# Antibody Fv substitutions against the E3 ubiquitin ligase TRIM40

The target is the E3 ubiquitin ligase TRIM40 from the nasuta subgroup.

Target sequence, possibly a single domain: MNADSDVCPICLCPKRRIVSIRCKHTFCKNCLKDYYAISDVKTCPMCRAPFEYYIRESFGSIRIVFLN

Starting Fv, numbered sequentially along each chain: VH: EVQLVESGGGLVQPGGSLRLSCAASGFPFKYYSINWVRQAPGKGLEWVGFIRGRRGGYTTEYSTSVKGRFTISRDNSKNTLYLQMNSLRAEDTAVYYCARGLLGNKADFWGQGTLVTVSS VL: DIQMTQSPSSLSASVGDRVTITCRASSSNNFLHWYQQKPGKAPKLLIYDISNLQSGVPSRFSGSGSGTDYTLTISSLQPEDFATYYCQQFEGMQVTFGQGTKLEIK

Backbone model:
């Protein structure tokens, strides 16, 4: 598996306000939230691994935010 | 069903201008990036540019071969993509496709193309 | 700029053969896709993000690779697979296609 790109696969822009999901792929926070709300299949845009939360790292802490 | 239909191709002289249209239906157009890709007769595929969907702010990117001469725009109320081509050259002669860009800009649906011929 | 080198440029093969087509990119990422194009037709997406099979594409098609080297494999060539194949990468806000591989019947 290649290193994760600094371009968000959803918006095709440089990633902003980066979050990850359980498969370790990363996205813009708002892009991932919109994708999750719109998609019938709740799977990673990159590898199709299912997910129900994202992980946000800031200020040396980890926050888990559920999308359901 | 998803459909993309290009139109506006034709014969034009070098230095001329032409505007292509791509009519979209069967999907929520404003959320998708759309590419223009061209293919010269007997040659391979060449990317022209794309316009992003709503999350990307409808911004554009262009190949170096057309930047400054071509402009991509969209009218989301008409589900229509446009390619304005100025300062046309013989090497711009090609079939022009519009192609819907999904995640990672994979082009999962293509129109059938419209031919642009640039010749004196 | 992203440079895509696709090889071979043409290939002759028989029905039933295993065929491998390669694509070398100037930089690595996961946004690498494969397309099939038949004469007079628009391209058709086969493989996306290196190895994911597009819906409706037969399982004899597969994709692999990492770093800068990527392959499309057809495990048992069928008559309808004679076409031109292109790789495509999205990197640095640019889309680049390989030069194409024409697959012909032997």
């Amino acid at each position: 598996m290649n290193a994760d790109s600094d371009v968000c696969p959803i918006c095709l822009c440089p990633k902003r306000r980066i979050v990850s999901i359980r498969c370790k792929h990363t996205f813009c926070k708002n892009c991932l939230k919109d994708y999750y709300a719109i998609s019938d299949v709740k799977t990673c845009p990159m590898c199709r691994a299912p997910f129900e939360y994202y992980i946000r790292e800031s200020f040396g802490s980890i926050r888990i935010v559920f999308l359901n | 069903e998803v459909q993309l239909v290009e139109s506006g191709g034709g014969l034009v002289q070098p230095g001329g201008s032409l505007r292509l249209s791509c009519a979209a239906s069967g999907f929520p157009f404003k959320y998708y990036s759309i590419n223009w890709v061209r293919q010269a007769p007997g040659k391979g595929l060449e990317w022209v540019g794309f316009i992003r969907g709503r999350r990307g702010g409808y911004t554009t990117e262009y190949s170096t071969s057309v930047k400054g001469r071509f402009t991509i725009s969209r009218d989301n109320s008409k589900n229509t993509l446009y390619l304005q081509m100025n300062s046309l050259r013989a090497e711009d002669t090609a079939v022009y496709y519009c192609a819907r860009g999904l995640l990672g800009n994979k082009a999962d649906f293509w129109g059938q193309g419209t031919l642009v011929t640039v010749s004196s | 700029d992203i440079q895509m080198t696709q090889s071979p440029s043409s290939l002759s093969a028989s029905v039933g053969d295993r065929v491998t087509i390669t694509c070398r990119a100037s930089s690595s990422n996961n946004f690498l896709h494969w397309y099939q194009q038949k004469p007079g037709k628009a391209p058709k997406l086969l493989i996306y993000d290196i190895s994911n099979l597009q819906s409706g594409v037969p399982s004899r098609f597969s994709g692999s690779g990492s770093g800068t080297d990527y392959t499309l494999t057809i495990s048992s060539l069928q008559p309808e697979d004679f076409a031109t194949y292109y790789c495509q990468q999205f990197e640095g806000m640019q889309v680049t296609f390989g030069q194409g591989t024409k697959l012909e019947i032997k």

All structures and changes in binding described here are computed, not measured.

## 1. Light L53A

The calculation is indifferent to light L53A, so the starting design remains the template. In CDR-L2, Leu53 has no steady target contact, whereas the Ala53 backbone hydrogen-bonds to target Arg48, against which light Asn52 now also packs. These additions bring no evident advantage.

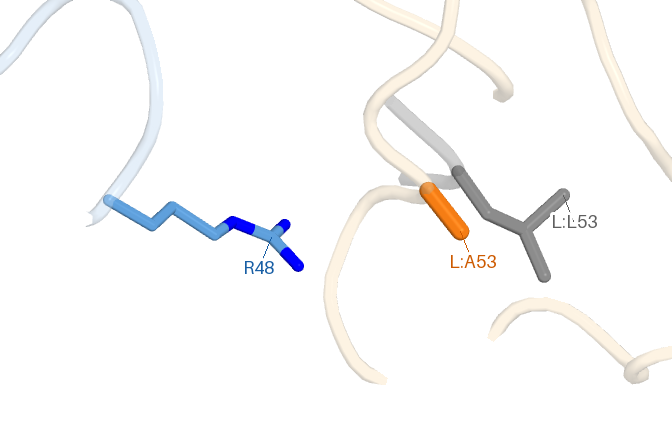
Light L53A beside target Arg48, with the old side chain gray, the new one orange and the target blue. Dashes in these pictures mark polar contacts in a single prediction; the discussion ignores those that don't recur across predictions.

## 2. Heavy G56W

Heavy G56W is strongly disfavored by the calculation. Gly56, in CDR-H2, only grazes target Cys11 and Cys13. The tryptophan candidate cannot be placed reliably, so its contacts are unknown, but the loop may need glycine's small size or backbone freedom.

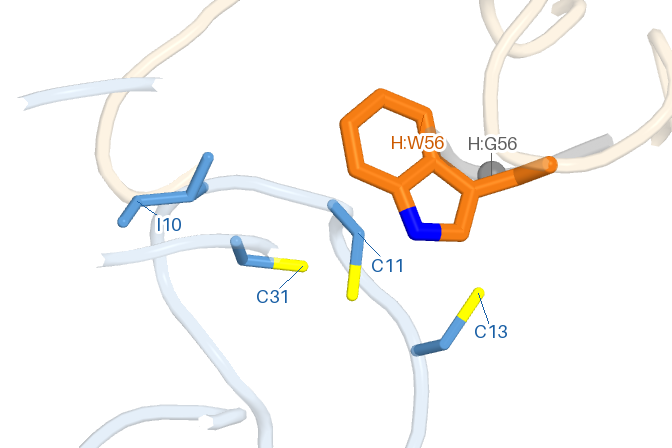
Heavy G56W laid onto the template's pose, near target Ile10, Cys11, Cys13 and Cys31.

## 3. Light N52S

Light N52S is neither favored nor disfavored, and the template stands. Both asparagine and serine merely brush target Met46 from CDR-L2, so shortening this polar side chain changes little.

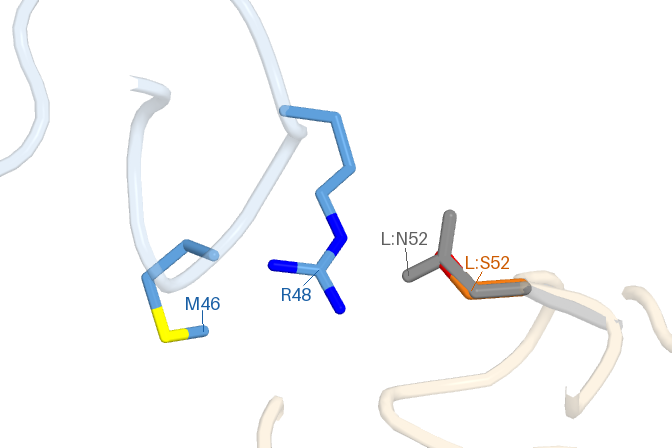
Light N52S with target Met46 and Arg48.

## 4. Heavy S33H

The calculation favors heavy S33H, which enters the template. Ser33 in CDR-H1 scarcely reaches target Leu12. Histidine packs against target Cys11 and Leu12 and hydrogen-bonds to the Ile10 backbone, while light Asn30 gains a bond to the target Ala3 backbone. The imidazole probably suits this site because it offers both a packing surface and a polar group with enough reach.

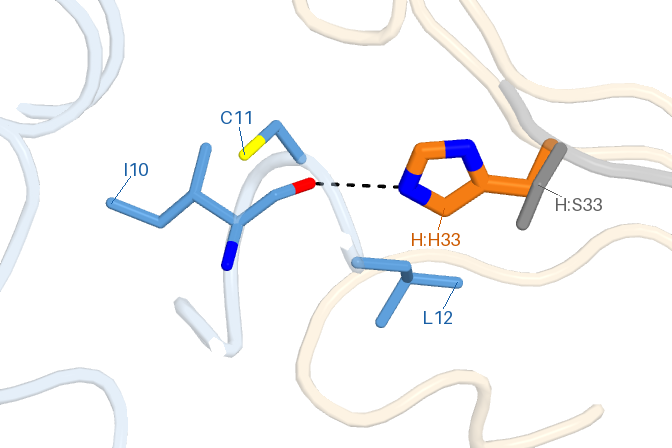
Heavy S33H with target Ile10, Cys11 and Leu12.

## 5. Light S28R

With light S28R, the prediction is essentially unchanged, and serine stays. Ser28 in CDR-L1 hydrogen-bonds to target Asn2, whereas arginine only skims Asn2 and Ala3. Light Asn29, Asn30 and Gly67 also lose their bonds to Asn2, suggesting that this network near the target's amino terminus contributes little.

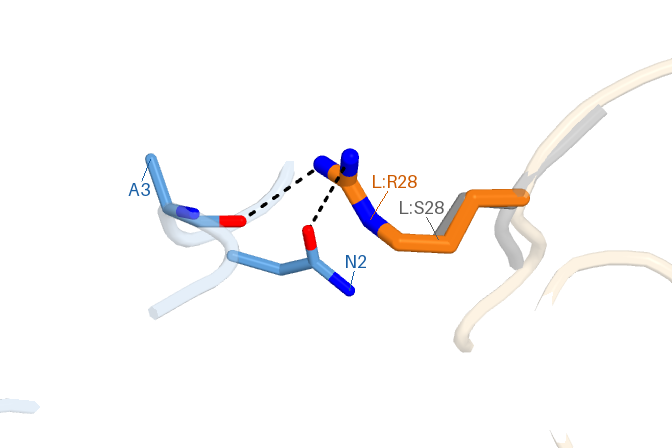
Light S28R with target Asn2 and Ala3.

## 6. Heavy G53N

Heavy G53N is favored by the calculation and carried forward. Where Gly53 in CDR-H2 has no lasting contact, asparagine hydrogen-bonds to the target Ile10 backbone. Heavy Tyr31 also gains packing against target Asp34, while light Phe31 loses its contact with target Ser5. The amide plausibly helps secure the backbone segment already held by heavy His33.

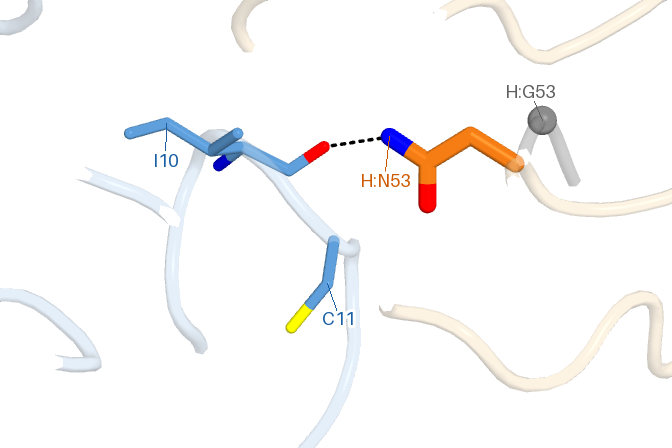
Heavy G53N with target Ile10 and Cys11.

## 7. Heavy G56I

The calculation strongly disfavors heavy G56I. Isoleucine turns glycine's glancing contact with target Cys11 into packing, and the light chain gains contacts with target Ser5 and Val7. However, heavy Asn53 loses its bond to target Ile10, and heavy Tyr31 and Arg54 disengage from target Asp34. Taken with G56W, this suggests that bulk here disturbs the surrounding loop.

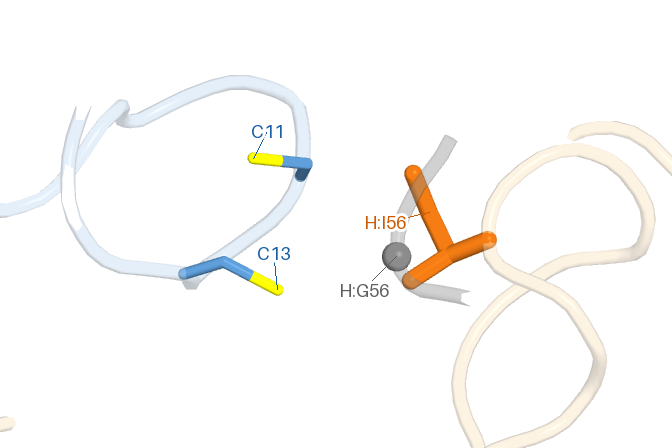
Heavy G56I with target Cys11 and Cys13.

## 8. Light N52T

Light N52T comes out level with the template and is not retained. In this template, Asn52 packs against and hydrogen-bonds to target Arg48, which threonine hardly reaches. Light Asn30 also loses its bond to target Asn2. These contacts appear dispensable.

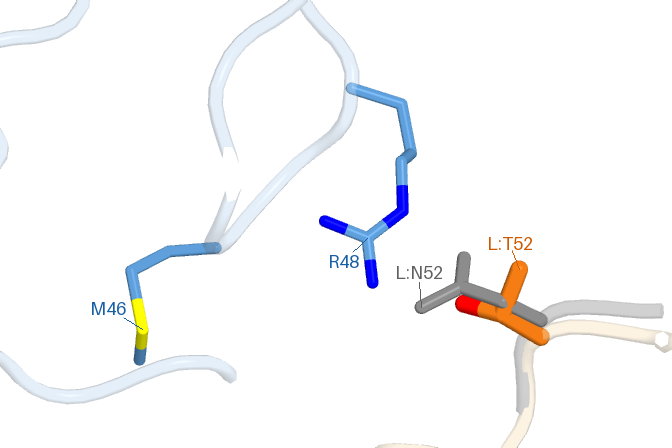
Light N52T with target Met46 and Arg48.

## 9. Heavy H33A + heavy R55W

The candidate carrying heavy H33A + R55W is disfavored. Ala33 gives up histidine's bond to target Ile10 and its packing, keeping only a faint contact with Leu12. In CDR-H2, Trp55 spreads over a broader target surface, including Ile10, Tyr35 and Ile38, but cannot replace Arg55's salt bridge to Asp34. The bridge from heavy Arg54 disappears too. Added packing seems not to repay the lost interactions, although the substitutions cannot be judged separately.

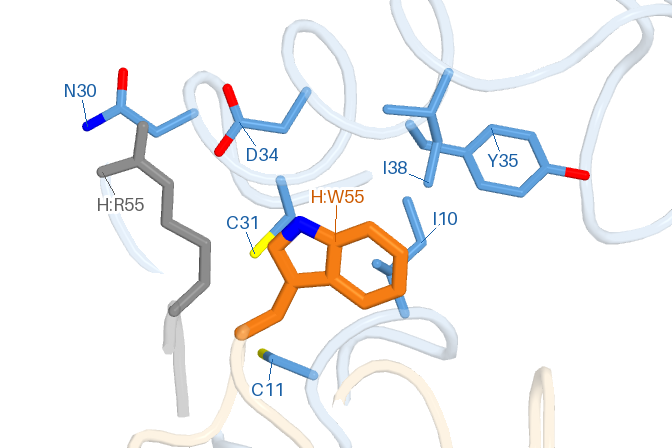
Heavy R55W with target residues including Ile10, Asp34, Tyr35 and Ile38.

## 10. Heavy F50N + heavy R52N

Heavy F50N + R52N is disfavored by a wide margin. In CDR-H2, Phe50 packs against target Leu12, while Arg52 bonds to that leucine's backbone and lies against Cys13. Asn50 makes no stable contact, Asn52 bonds to the target Cys11 backbone instead, and heavy Arg54 loses its salt bridge. Together, the shorter polar side chains probably leave the hydrophobic leucine poorly enclosed.

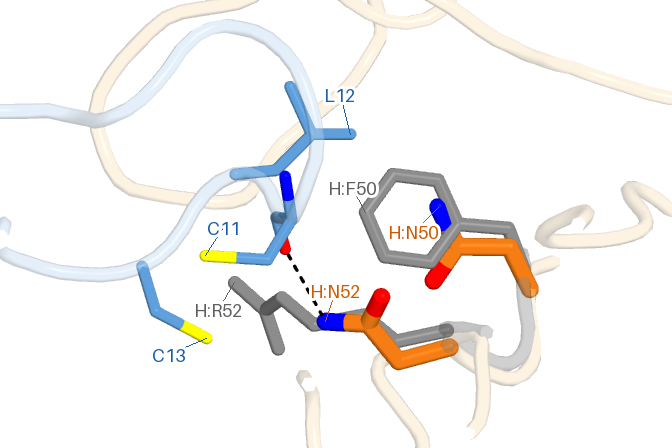
Heavy F50N + R52N with target Cys11, Leu12 and Cys13.

## 11. Heavy R52W

Heavy R52W is strongly disfavored by the calculation. Tryptophan preserves packing against target Cys13, but the backbone hydrogen bond moves from Leu12 to Cys11. Despite new contacts elsewhere with target Ile38 and Arg48, heavy Asn53 loses its bond to target Ile10 and heavy Arg55 its packing against target Asp34. A rigid ring apparently cannot reproduce arginine's long, flexible reach.

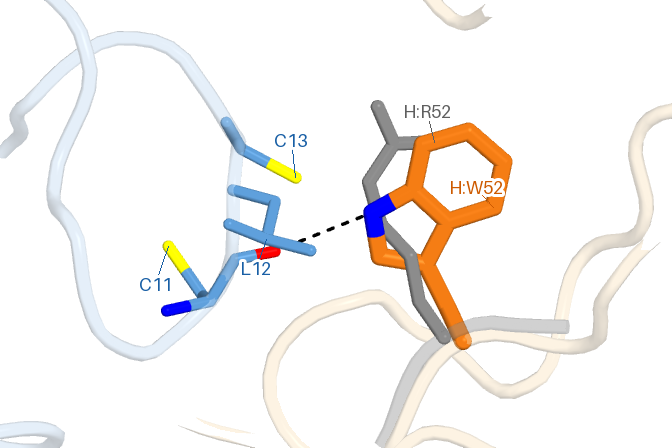
Heavy R52W with target Cys11, Leu12 and Cys13.

## 12. Light N29T

The calculation shows no preference for light N29T, and the template is kept. The Asn29 backbone in CDR-L1 hydrogen-bonds to target Asn2, whereas Thr29 makes only marginal contact. As with light S28R, losing this bond has little predicted cost.

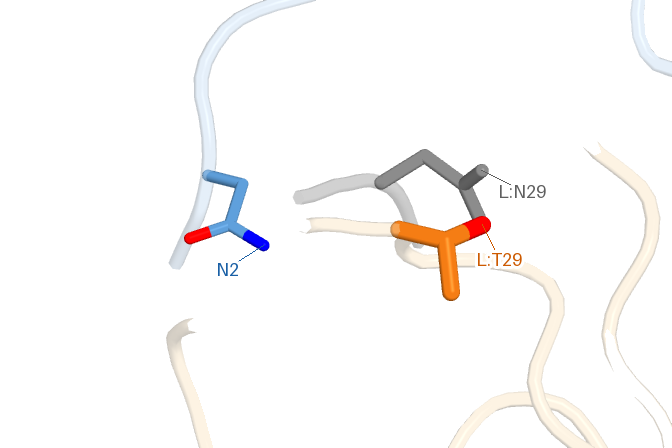
Light N29T with target Asn2.

## 13. Heavy N53S

Heavy N53S is disfavored relative to the template. Serine approaches target Ile10 without forming asparagine's backbone hydrogen bond, and heavy Tyr31 loses its packing against target Asp34. This undoes the gains of G53N and suggests that serine, although polar, is too short.

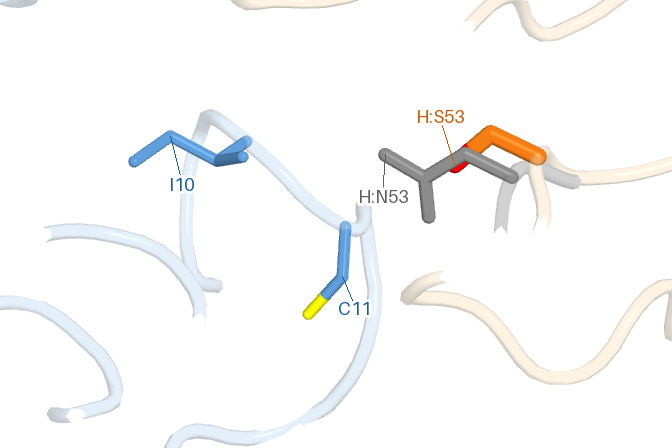
Heavy N53S with target Ile10 and Cys11.

## 14. Heavy R52N + light F31N

The calculation disfavors heavy R52N + light F31N. Heavy Asn52 again bonds to the backbone of target Cys11 in place of Leu12. In CDR-L1, Asn31 forfeits phenylalanine's packing against target Pro9 and Met46. Light Met93 gains contact with target Leu12 as heavy Asn105 loses it, among other shifts. Both substitutions remove packing, so either could account for the decline.

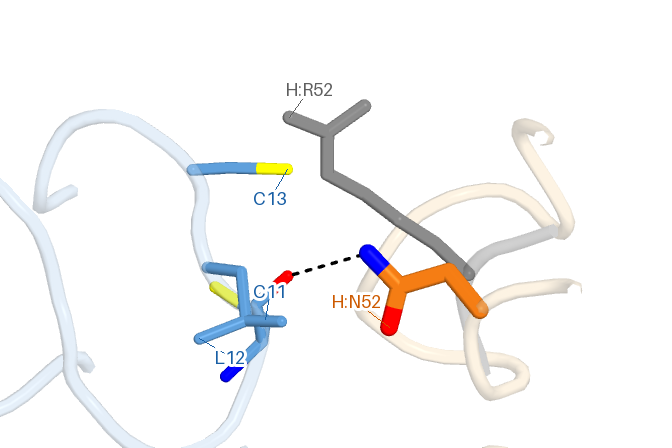
Heavy R52N with target Cys11, Leu12 and Cys13.

## 15. Heavy K106Y + light N29S

Heavy K106Y + light N29S is favored by the calculation, and both substitutions join the template. Their own contacts do not explain why: neither lysine nor tyrosine in CDR-H3 steadily engages the target, and light Ser29 keeps the backbone bond to target Asn2. Elsewhere, light Asp49 gains packing against target Met46, light Asn52 bonds to that methionine's backbone, and light Asn30 shifts its bond to the backbone of target Asn2. The benefit may be indirect and cannot be assigned to either substitution.

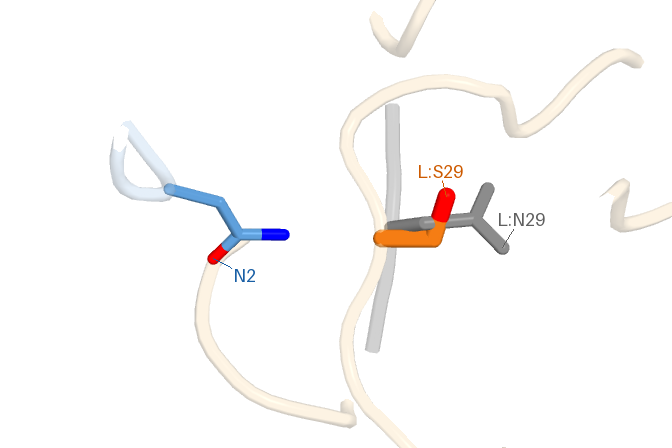
Light N29S with target Asn2.

## 16. Heavy R55N + light F31W

The pair heavy R55N + light F31W is disfavored. Heavy Asn55 replaces the salt bridge to target Asp34 with a hydrogen bond, while light Trp31 covers target Val7, Pro9 and Met46 as phenylalanine does. Among other changes, light Asp49 gains a salt bridge to target Arg48, but heavy Tyr31 and Leu102 lose packing against target Asp34 and Tyr35, respectively. The missing charge is a plausible cause, though the larger ring may contribute.

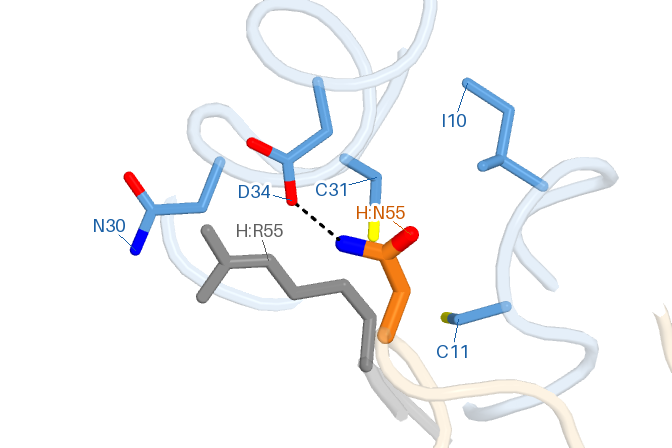
Heavy R55N with target Ile10, Cys11, Asn30, Cys31 and Asp34.

## The resulting design and the target's preferences

The best design is candidate 15, which combines heavy S33H + G53N + K106Y with light N29S. The calculation strongly favors it over the starting Fv and models its interface confidently.

Final sequence: VH: EVQLVESGGGLVQPGGSLRLSCAASGFPFKYYHINWVRQAPGKGLEWVGFIRNRRGGYTTEYSTSVKGRFTISRDNSKNTLYLQMNSLRAEDTAVYYCARGLLGNYADFWGQGTLVTVSS VL: DIQMTQSPSSLSASVGDRVTITCRASSSSNFLHWYQQKPGKAPKLLIYDISNLQSGVPSRFSGSGSGTDYTLTISSLQPEDFATYYCQQFEGMQVTFGQGTKLEIK

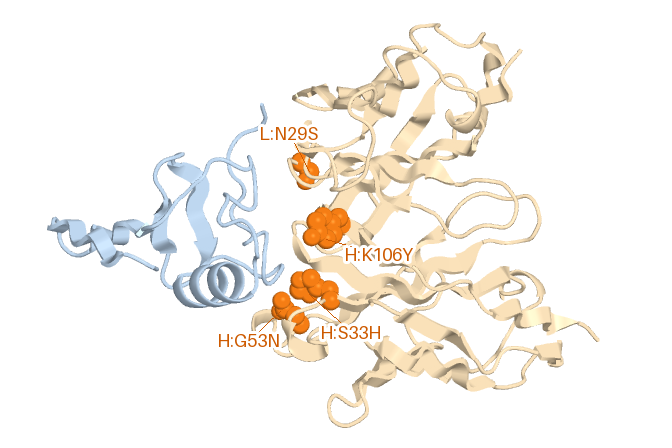
The final complex, with the target pale blue, the binder pale orange and side chains that differ from the start as orange spheres.

The predictions favor a binder that holds the target's Ile10 to Cys13 segment through both packing and hydrogen bonds to its backbone. Heavy His33 and Asn53 supply polar groups long enough to reach target Ile10, and each helps as a single substitution. Heavy Arg52 bonds to the backbone of target Leu12, whose side chain meets the aromatic rings of heavy Phe50 and light Phe90.

Around this core, the predictions favor a positive charge at heavy 55, facing target Asp34, and phenylalanine at light 31, over target Pro9 and Met46. These preferences rest on paired substitutions, as do those for heavy Phe50 and for heavy Tyr106 with light Ser29. Heavy Leu102 and Leu103 cover target Tyr35 but remain untested.

The changes to avoid, according to the calculation, are bulk in place of heavy Gly56, replacement of heavy Arg52, and extra packing gained at the expense of polar contacts with target Ile10 and Asp34. The single light-chain substitutions tried near target Asn2 and Arg48 are tolerated but offer no predicted gain.